Biochemist: The binder covers a patch of loops on the Mth938-like domain-containing protein, mixing greasy, polar and charged side chains.

Target: MNLAIPRIDSYEFGRITIDRKTYTSDVIITPEGVAANWWRKEGHSLHPEDLNAVTAVKPEVLIVGCGASGILKVPDKTRQWISEKGIELIDLPTREACDRYNELSESKNVAAGLHLTC

Starting 77-residue minibinder: SPYVEMVRILIMELEHEIGEAREAVKRGDPERAIKDAEEVLEAMRESISKIKHPSERMLRKYEELRRQVEEVKRQAQ

A model of the two together, with the target as the first chain:
């Protein structure tokens, strides 16, 4: 039984390995585990409706992996909504987001929404 | 130039999106996938525009991918 928080082993375009399990769909990571098949309302724009699973766990930090080029955008409306929940947002290209997640998740309550492609 | 590396990434992304759009046309639900491909194509065009001397290979690749997006759009009509 693994009682540790999820740890990202590797990321490449379209593929992420977390605790030795490989995912090829977008994922949500929380301290409770990994949810595959993260659905979003729009492909390249993040909406509050996309984040219900994240806000339910009330993280200190939300890390958004915005795709390899960073094409997934977090509109000002969504940034404000996240801030109003008391959550710090870090949005980065997905490789950098994975690195940042591993850095912070050991010391803070962190959730991640990771877009693996574009 | 950081824009050259960005264009390399966008090529990979656009090839992925075109593939997705072709599958979506086959399923009869192409609108979102085509929009996504067009957005990546525009990001590629914008990044190229910031390169002072883009290579002929880069420009040919852009035109090739642009034509593929237009073909998928025609197939969806």
């Amino acid at each position: 039984m693994n009682l540790a928080i999820p740890r990202i082993d590797s990321y490449e375009f379209g593929r992420i390995t977390i605790d030795r399990k490989t995912y090829t769909s977008d994922v949500i990571i929380t301290p409770e585990g990994v949810a595959a098949n993260w659905w979003r309302k729009e492909g390249h724009s993040l909406h509050p409706e996309d984040l219900n699973a994240v806000t339910a766990v009330k993280p200190e930090v939300l890390i958004v992996g915005c795709g390899a080029s960073g094409i997934l955008k977090v509109p000002d409306k969504t940034r404000q909504w996240i801030s109003e929940k008391g959550i710090e947002l870090i949005d980065l290209p997905t490789r950098e987001a994975c690195d940042r997640y591993n850095e912070l998740s050991e010391s803070k309550n962190v959730a991640a929404g990771l877009h693996l492609t574009c | 130039s950081p824009y050259v590396e960005m264009v390399r990434i966008l090529i990979m992304e656009l090839e992925h999106e075109i593939g997705e759009a072709r599958e979506a046309v086959k399923r009869g639900d192409p609108e979102r996938a085509i929009k996504d491909a067009e957005e990546v194509l525009e990001a590629m065009r914008e990044s190229i525009s910031k390169i002072k001397h883009p290579s002929e290979r880069m420009l040919r690749k852009y035109e090739e991918l642009r034509r593929q997006v237009e073909e998928v759009k025609r197939q969806a009509q």

Structural biologist: Binder helix 1 meets target F13, A68, S69, T117 and C118; helix 2 meets target R40, K41, E42, H44, I71 and C118. All structures and binding outcomes here are computed, not measured.

Biochemist: Does the binder candidate with E to M at position 13 and D to K at position 36 outperform the start?

Structural biologist: No, it is predicted to do far worse, with no reliable placement. Methionine cannot reproduce E13's hydrogen bonds to target A68 and S69, and the charge beside target H44 reverses. Either may hurt.

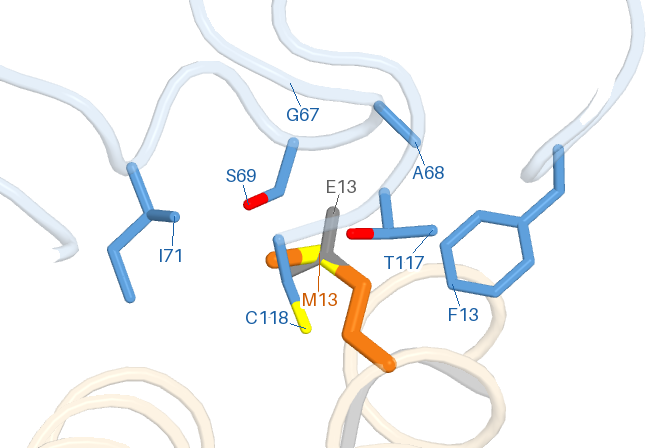
E to M at position 13, overlaid on the earlier pose near target A68 and S69, with the old side chain gray, the new orange and the target blue. These views use one predicted model apiece and draw its polar contacts as dashes; the discussion ignores those that don't recur across predictions.

Biochemist: Are I to V at position 9, R to Y at position 32 and K to L at position 35 worth keeping?

Structural biologist: No, predicted binding declines sharply and docking becomes uncertain. The likely costs are R32's hydrogen bonds to the target's R40 and K41 backbone and K35's salt bridge with target E42.

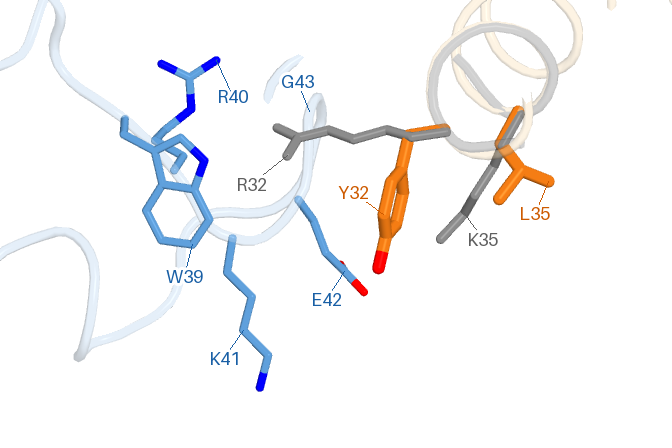
R to Y at position 32 and K to L at position 35, overlaid near target R40 and E42.

Biochemist: Would E to Q at position 13, D to A at position 36 and E to Q at position 39 raise or lower binding?

Structural biologist: Lower it greatly, by prediction, leaving no trustworthy pose. Three acids facing target S69 or H44 become neutral, perhaps weakening polar contacts.

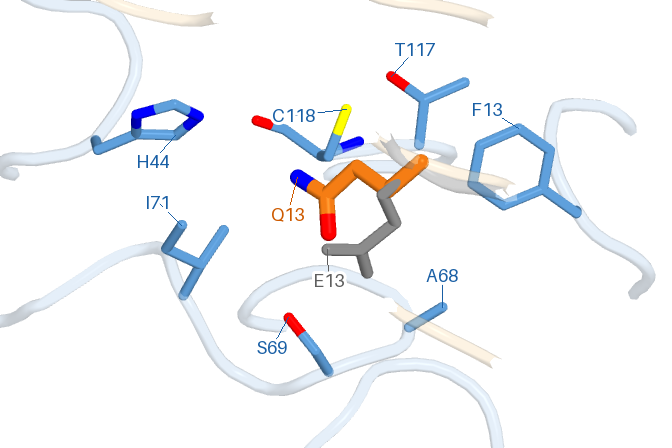
E to Q at position 13, overlaid near target S69.

Biochemist: Are I to N at position 9, L to M at position 10 and E to D at position 13 an improvement?

Structural biologist: Yes, a predicted improvement, making this the incumbent, our best so far. All three leave target S69: N9 rests against target F13, M10 against target C118, and D13 hydrogen-bonds to that cysteine's backbone. The shorter acid may suit this arrangement, though no substitution is isolated. Binder H16 and E17 lose contact, while E39 and A43 gain packing against target H44 and I71, respectively.

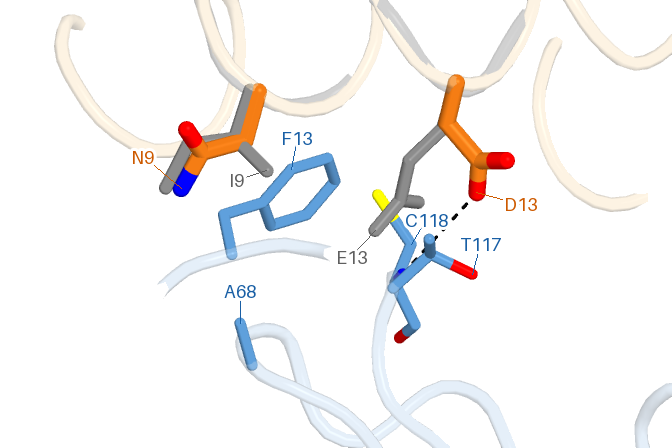
E to D at position 13 and I to N at position 9 near target F13 and C118, with the old binder overlaid.

Biochemist: Do D to N at position 13 and K to A at position 35 beat the incumbent?

Structural biologist: No, they underperform in the prediction. N13 keeps the aspartate's contacts, so I suspect the lost salt bridge to target E42, although the acid's charge could also matter.

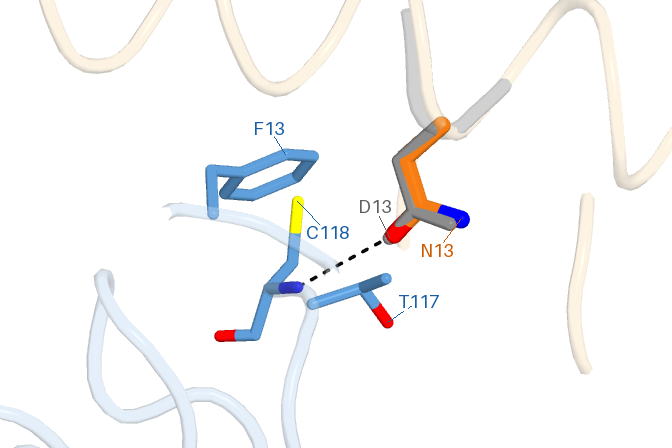
D to N at position 13, beside target C118.

Biochemist: Would you keep N to A at position 9 with D to E at position 13?

Structural biologist: No, modelled binding declines. A9 still touches target F13, but the longer E13 leaves that ring and hydrogen-bonds to target T117 instead of the C118 backbone, possibly a poor exchange.

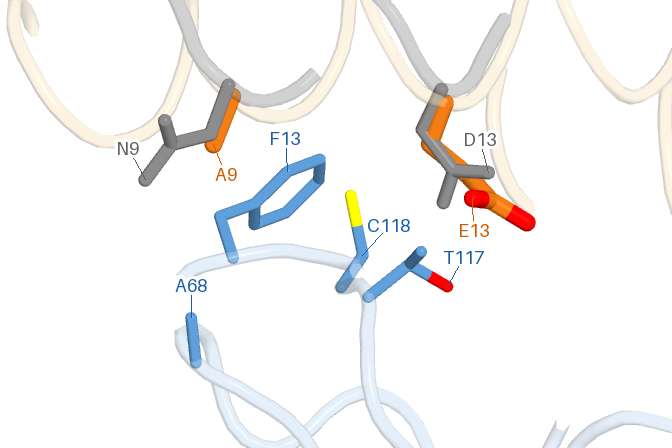
D to E at position 13 and N to A at position 9, near target F13 and T117.

Biochemist: Which way do D to I at position 13 and R to F at position 32 move binding?

Structural biologist: Far down, the predictions say, with no dependable pose. Neither greasy side chain can replace the hydrogen bonds to the target backbone at C118 and R40.

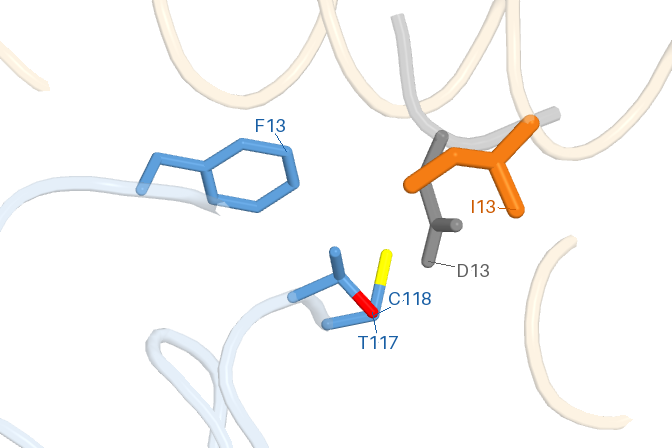
D to I at position 13, near target C118.

Biochemist: Is N to F at position 9 with D to I at position 13 an advance?

Structural biologist: No, a large predicted step backward, without a credible placement. Both original residues touch target F13, but added hydrophobicity apparently cannot compensate for losing their polar groups.

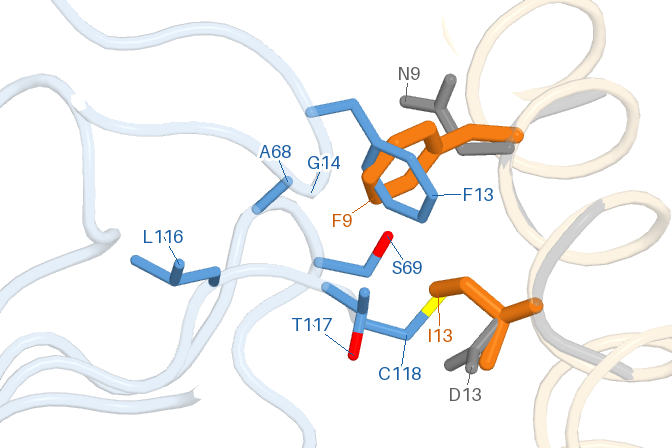
N to F at position 9 and D to I at position 13, overlaid near target F13.

Biochemist: Does N to V at position 9 with D to E at position 13 outperform the incumbent?

Structural biologist: No, it is expected to underperform. V9 moves to target A68, and binder E17 and V40 gain contacts. However, target C118 loses both M10's packing and the hydrogen bond from position 13, which may outweigh those gains.

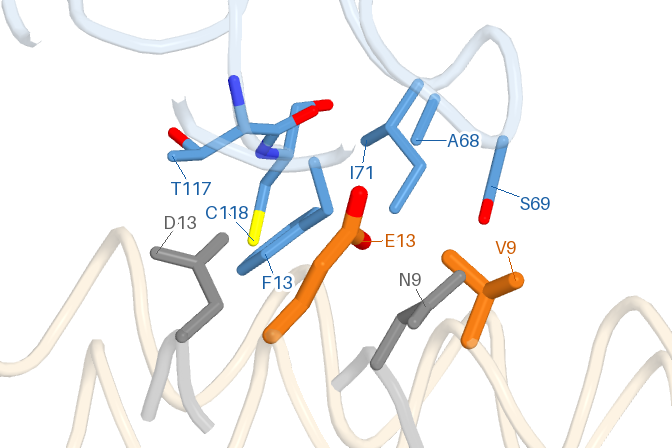
D to E at position 13 and N to V at position 9, near target A68 and C118.

Biochemist: Are M to L at position 10, D to I at position 13 and E to S at position 39 worth adopting?

Structural biologist: No, computed binding falls steeply and the pose is unresolved. The substitutions plausibly disturb both helices' footholds, at target C118 and H44.

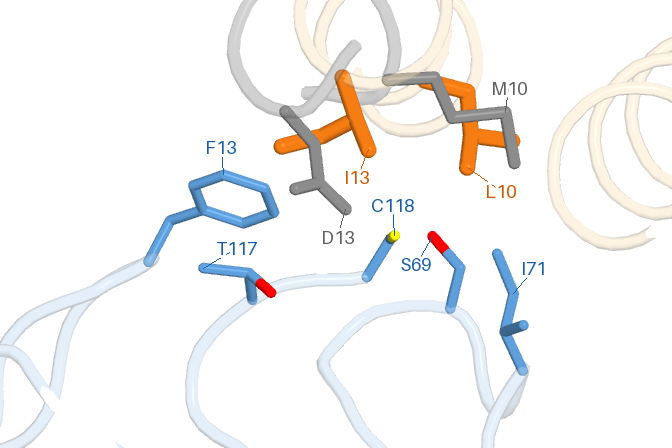
D to I at position 13 and M to L at position 10, near target C118.

Biochemist: Should Y to D at position 3 and K to P at position 52 raise or lower binding?

Structural biologist: Raise it, by prediction, and both carry forward. Neither position contacts the target steadily, before or after, so contacts don't explain this. An acid near helix 1's start or a proline in the loop might stabilize the binder.

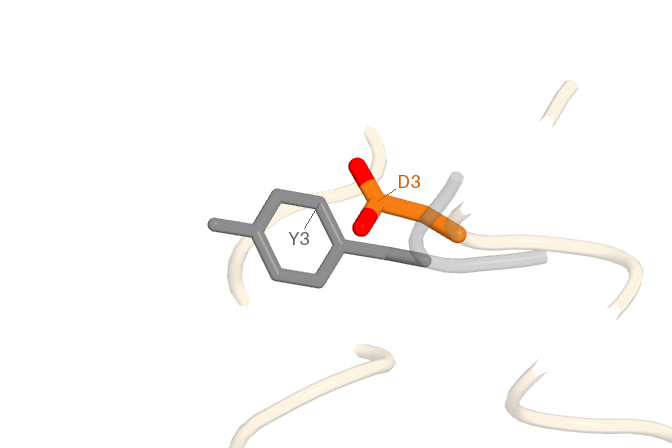
Y to D at position 3, with no target residue nearby.

Biochemist: Do M to F at position 12, D to E at position 13 and R to E at position 32 improve on that?

Structural biologist: No, a major predicted setback, and the binder shifts. Positions 12 and 13 lose target F13, while E32 only grazes the loop where arginine bonded to target R40's backbone. An acid near target E42 may also be repelled.

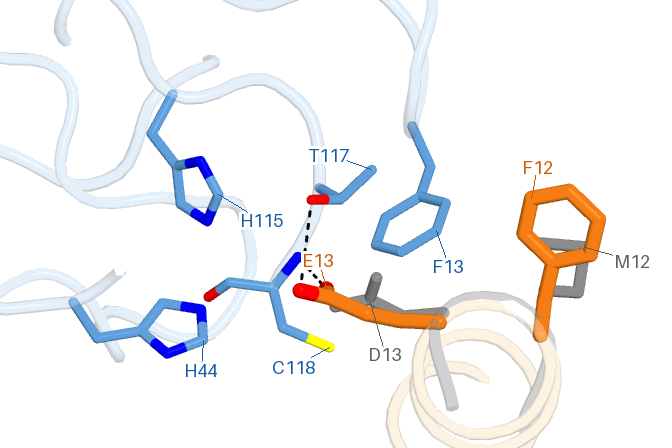
D to E at position 13 and M to F at position 12, near target F13.

Biochemist: Does reverting N to I at position 9 and D to E at position 13 beat the incumbent?

Structural biologist: No, it is modelled as weaker. Binder positions 9, 10 and 13 return to target S69, and the hydrogen bond to target C118 disappears, suggesting the original arrangement is less favorable.

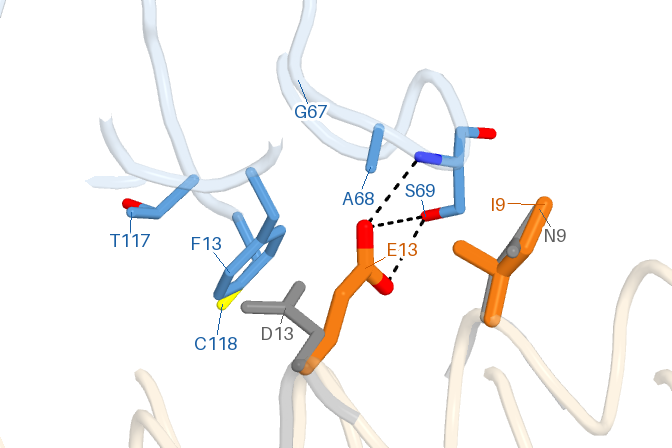
D to E at position 13 and N to I at position 9 near target S69, with the old binder overlaid.

Biochemist: Is M to I at position 12 with E to K at position 20 worth keeping?

Structural biologist: Yes, predicted binding improves, giving a new incumbent. Position 12 loses target F13, position 20 still has no steady contact, and binder M6 gains target A68. Helix 1 may sit better, but the cause is unclear.

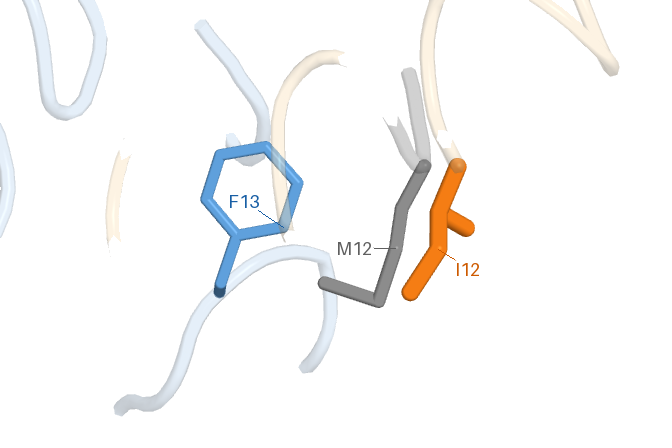
M to I at position 12, near target F13.

Biochemist: Would D to E at position 13 and R to N at position 32 strengthen or weaken binding?

Structural biologist: Weaken it, according to the prediction. E13 retains the hydrogen bonds to target T117 and C118. The shorter N32 bonds to target K41's backbone but loses arginine's contacts with target W39 and R40, a plausible cost.

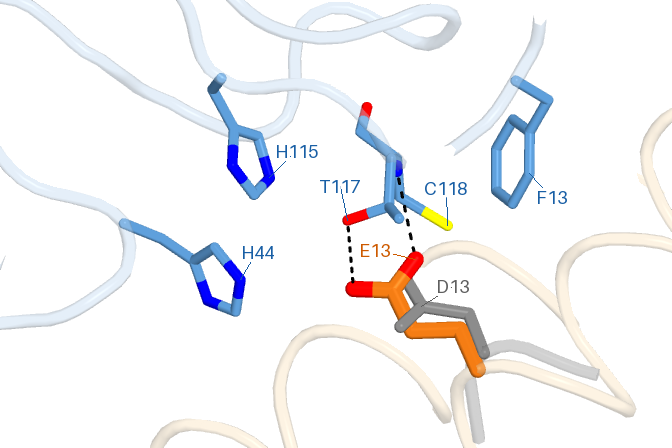
D to E at position 13, beside target T117 and C118.

Biochemist: Are D to S at position 13, K to N at position 35 and A to Y at position 43 an improvement?

Structural biologist: No, a large predicted decline. Y43 settles against target I71, but that apparently cannot offset losing D13's hydrogen bonds and K35's salt bridge.

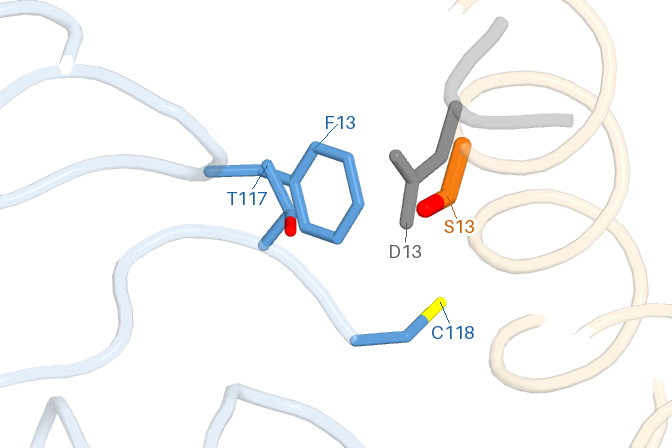
D to S at position 13, near target T117 and C118.

Biochemist: Which candidate is best overall?

Structural biologist: The one carrying D3, N9, M10, I12, D13, K20 and P52. It is predicted to bind far better than the start, with a confidently modelled interface.

Its sequence: SPDVEMVRNMIIDLEHEIGKAREAVKRGDPERAIKDAEEVLEAMRESISKIPHPSERMLRKYEELRRQVEEVKRQAQ

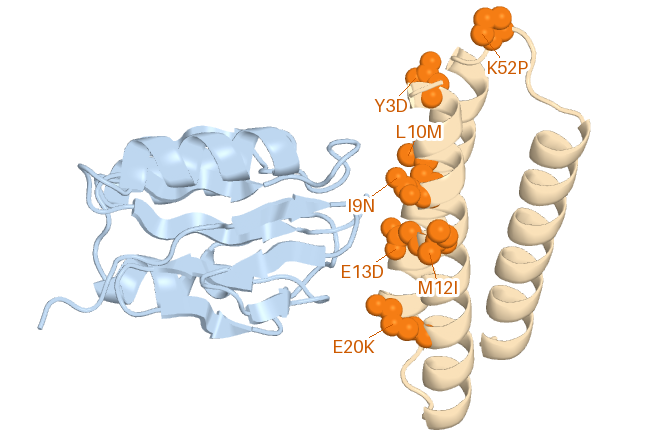
The final complex, with the target pale blue, the binder pale orange and substituted side chains as orange spheres.

Biochemist: What does this target want from a binder?

Structural biologist: On helix 1, the predictions favor a short acid at position 13, hydrogen-bonding to target T117 and the C118 backbone. Nearby, the small amide N9 meets target F13, while flexible, greasy M10 covers target C118 and M6 covers target A68 and S69.

On helix 2, they favor long basic side chains: R32 for target W39 and the R40 backbone, and K35 for target E42. The acids D36 and E39 meet target H44.

They disfavor candidates that lengthen D13, make it hydrophobic, or strip those basic residues. Because substitutions always come in groups here, each individual preference remains an inference.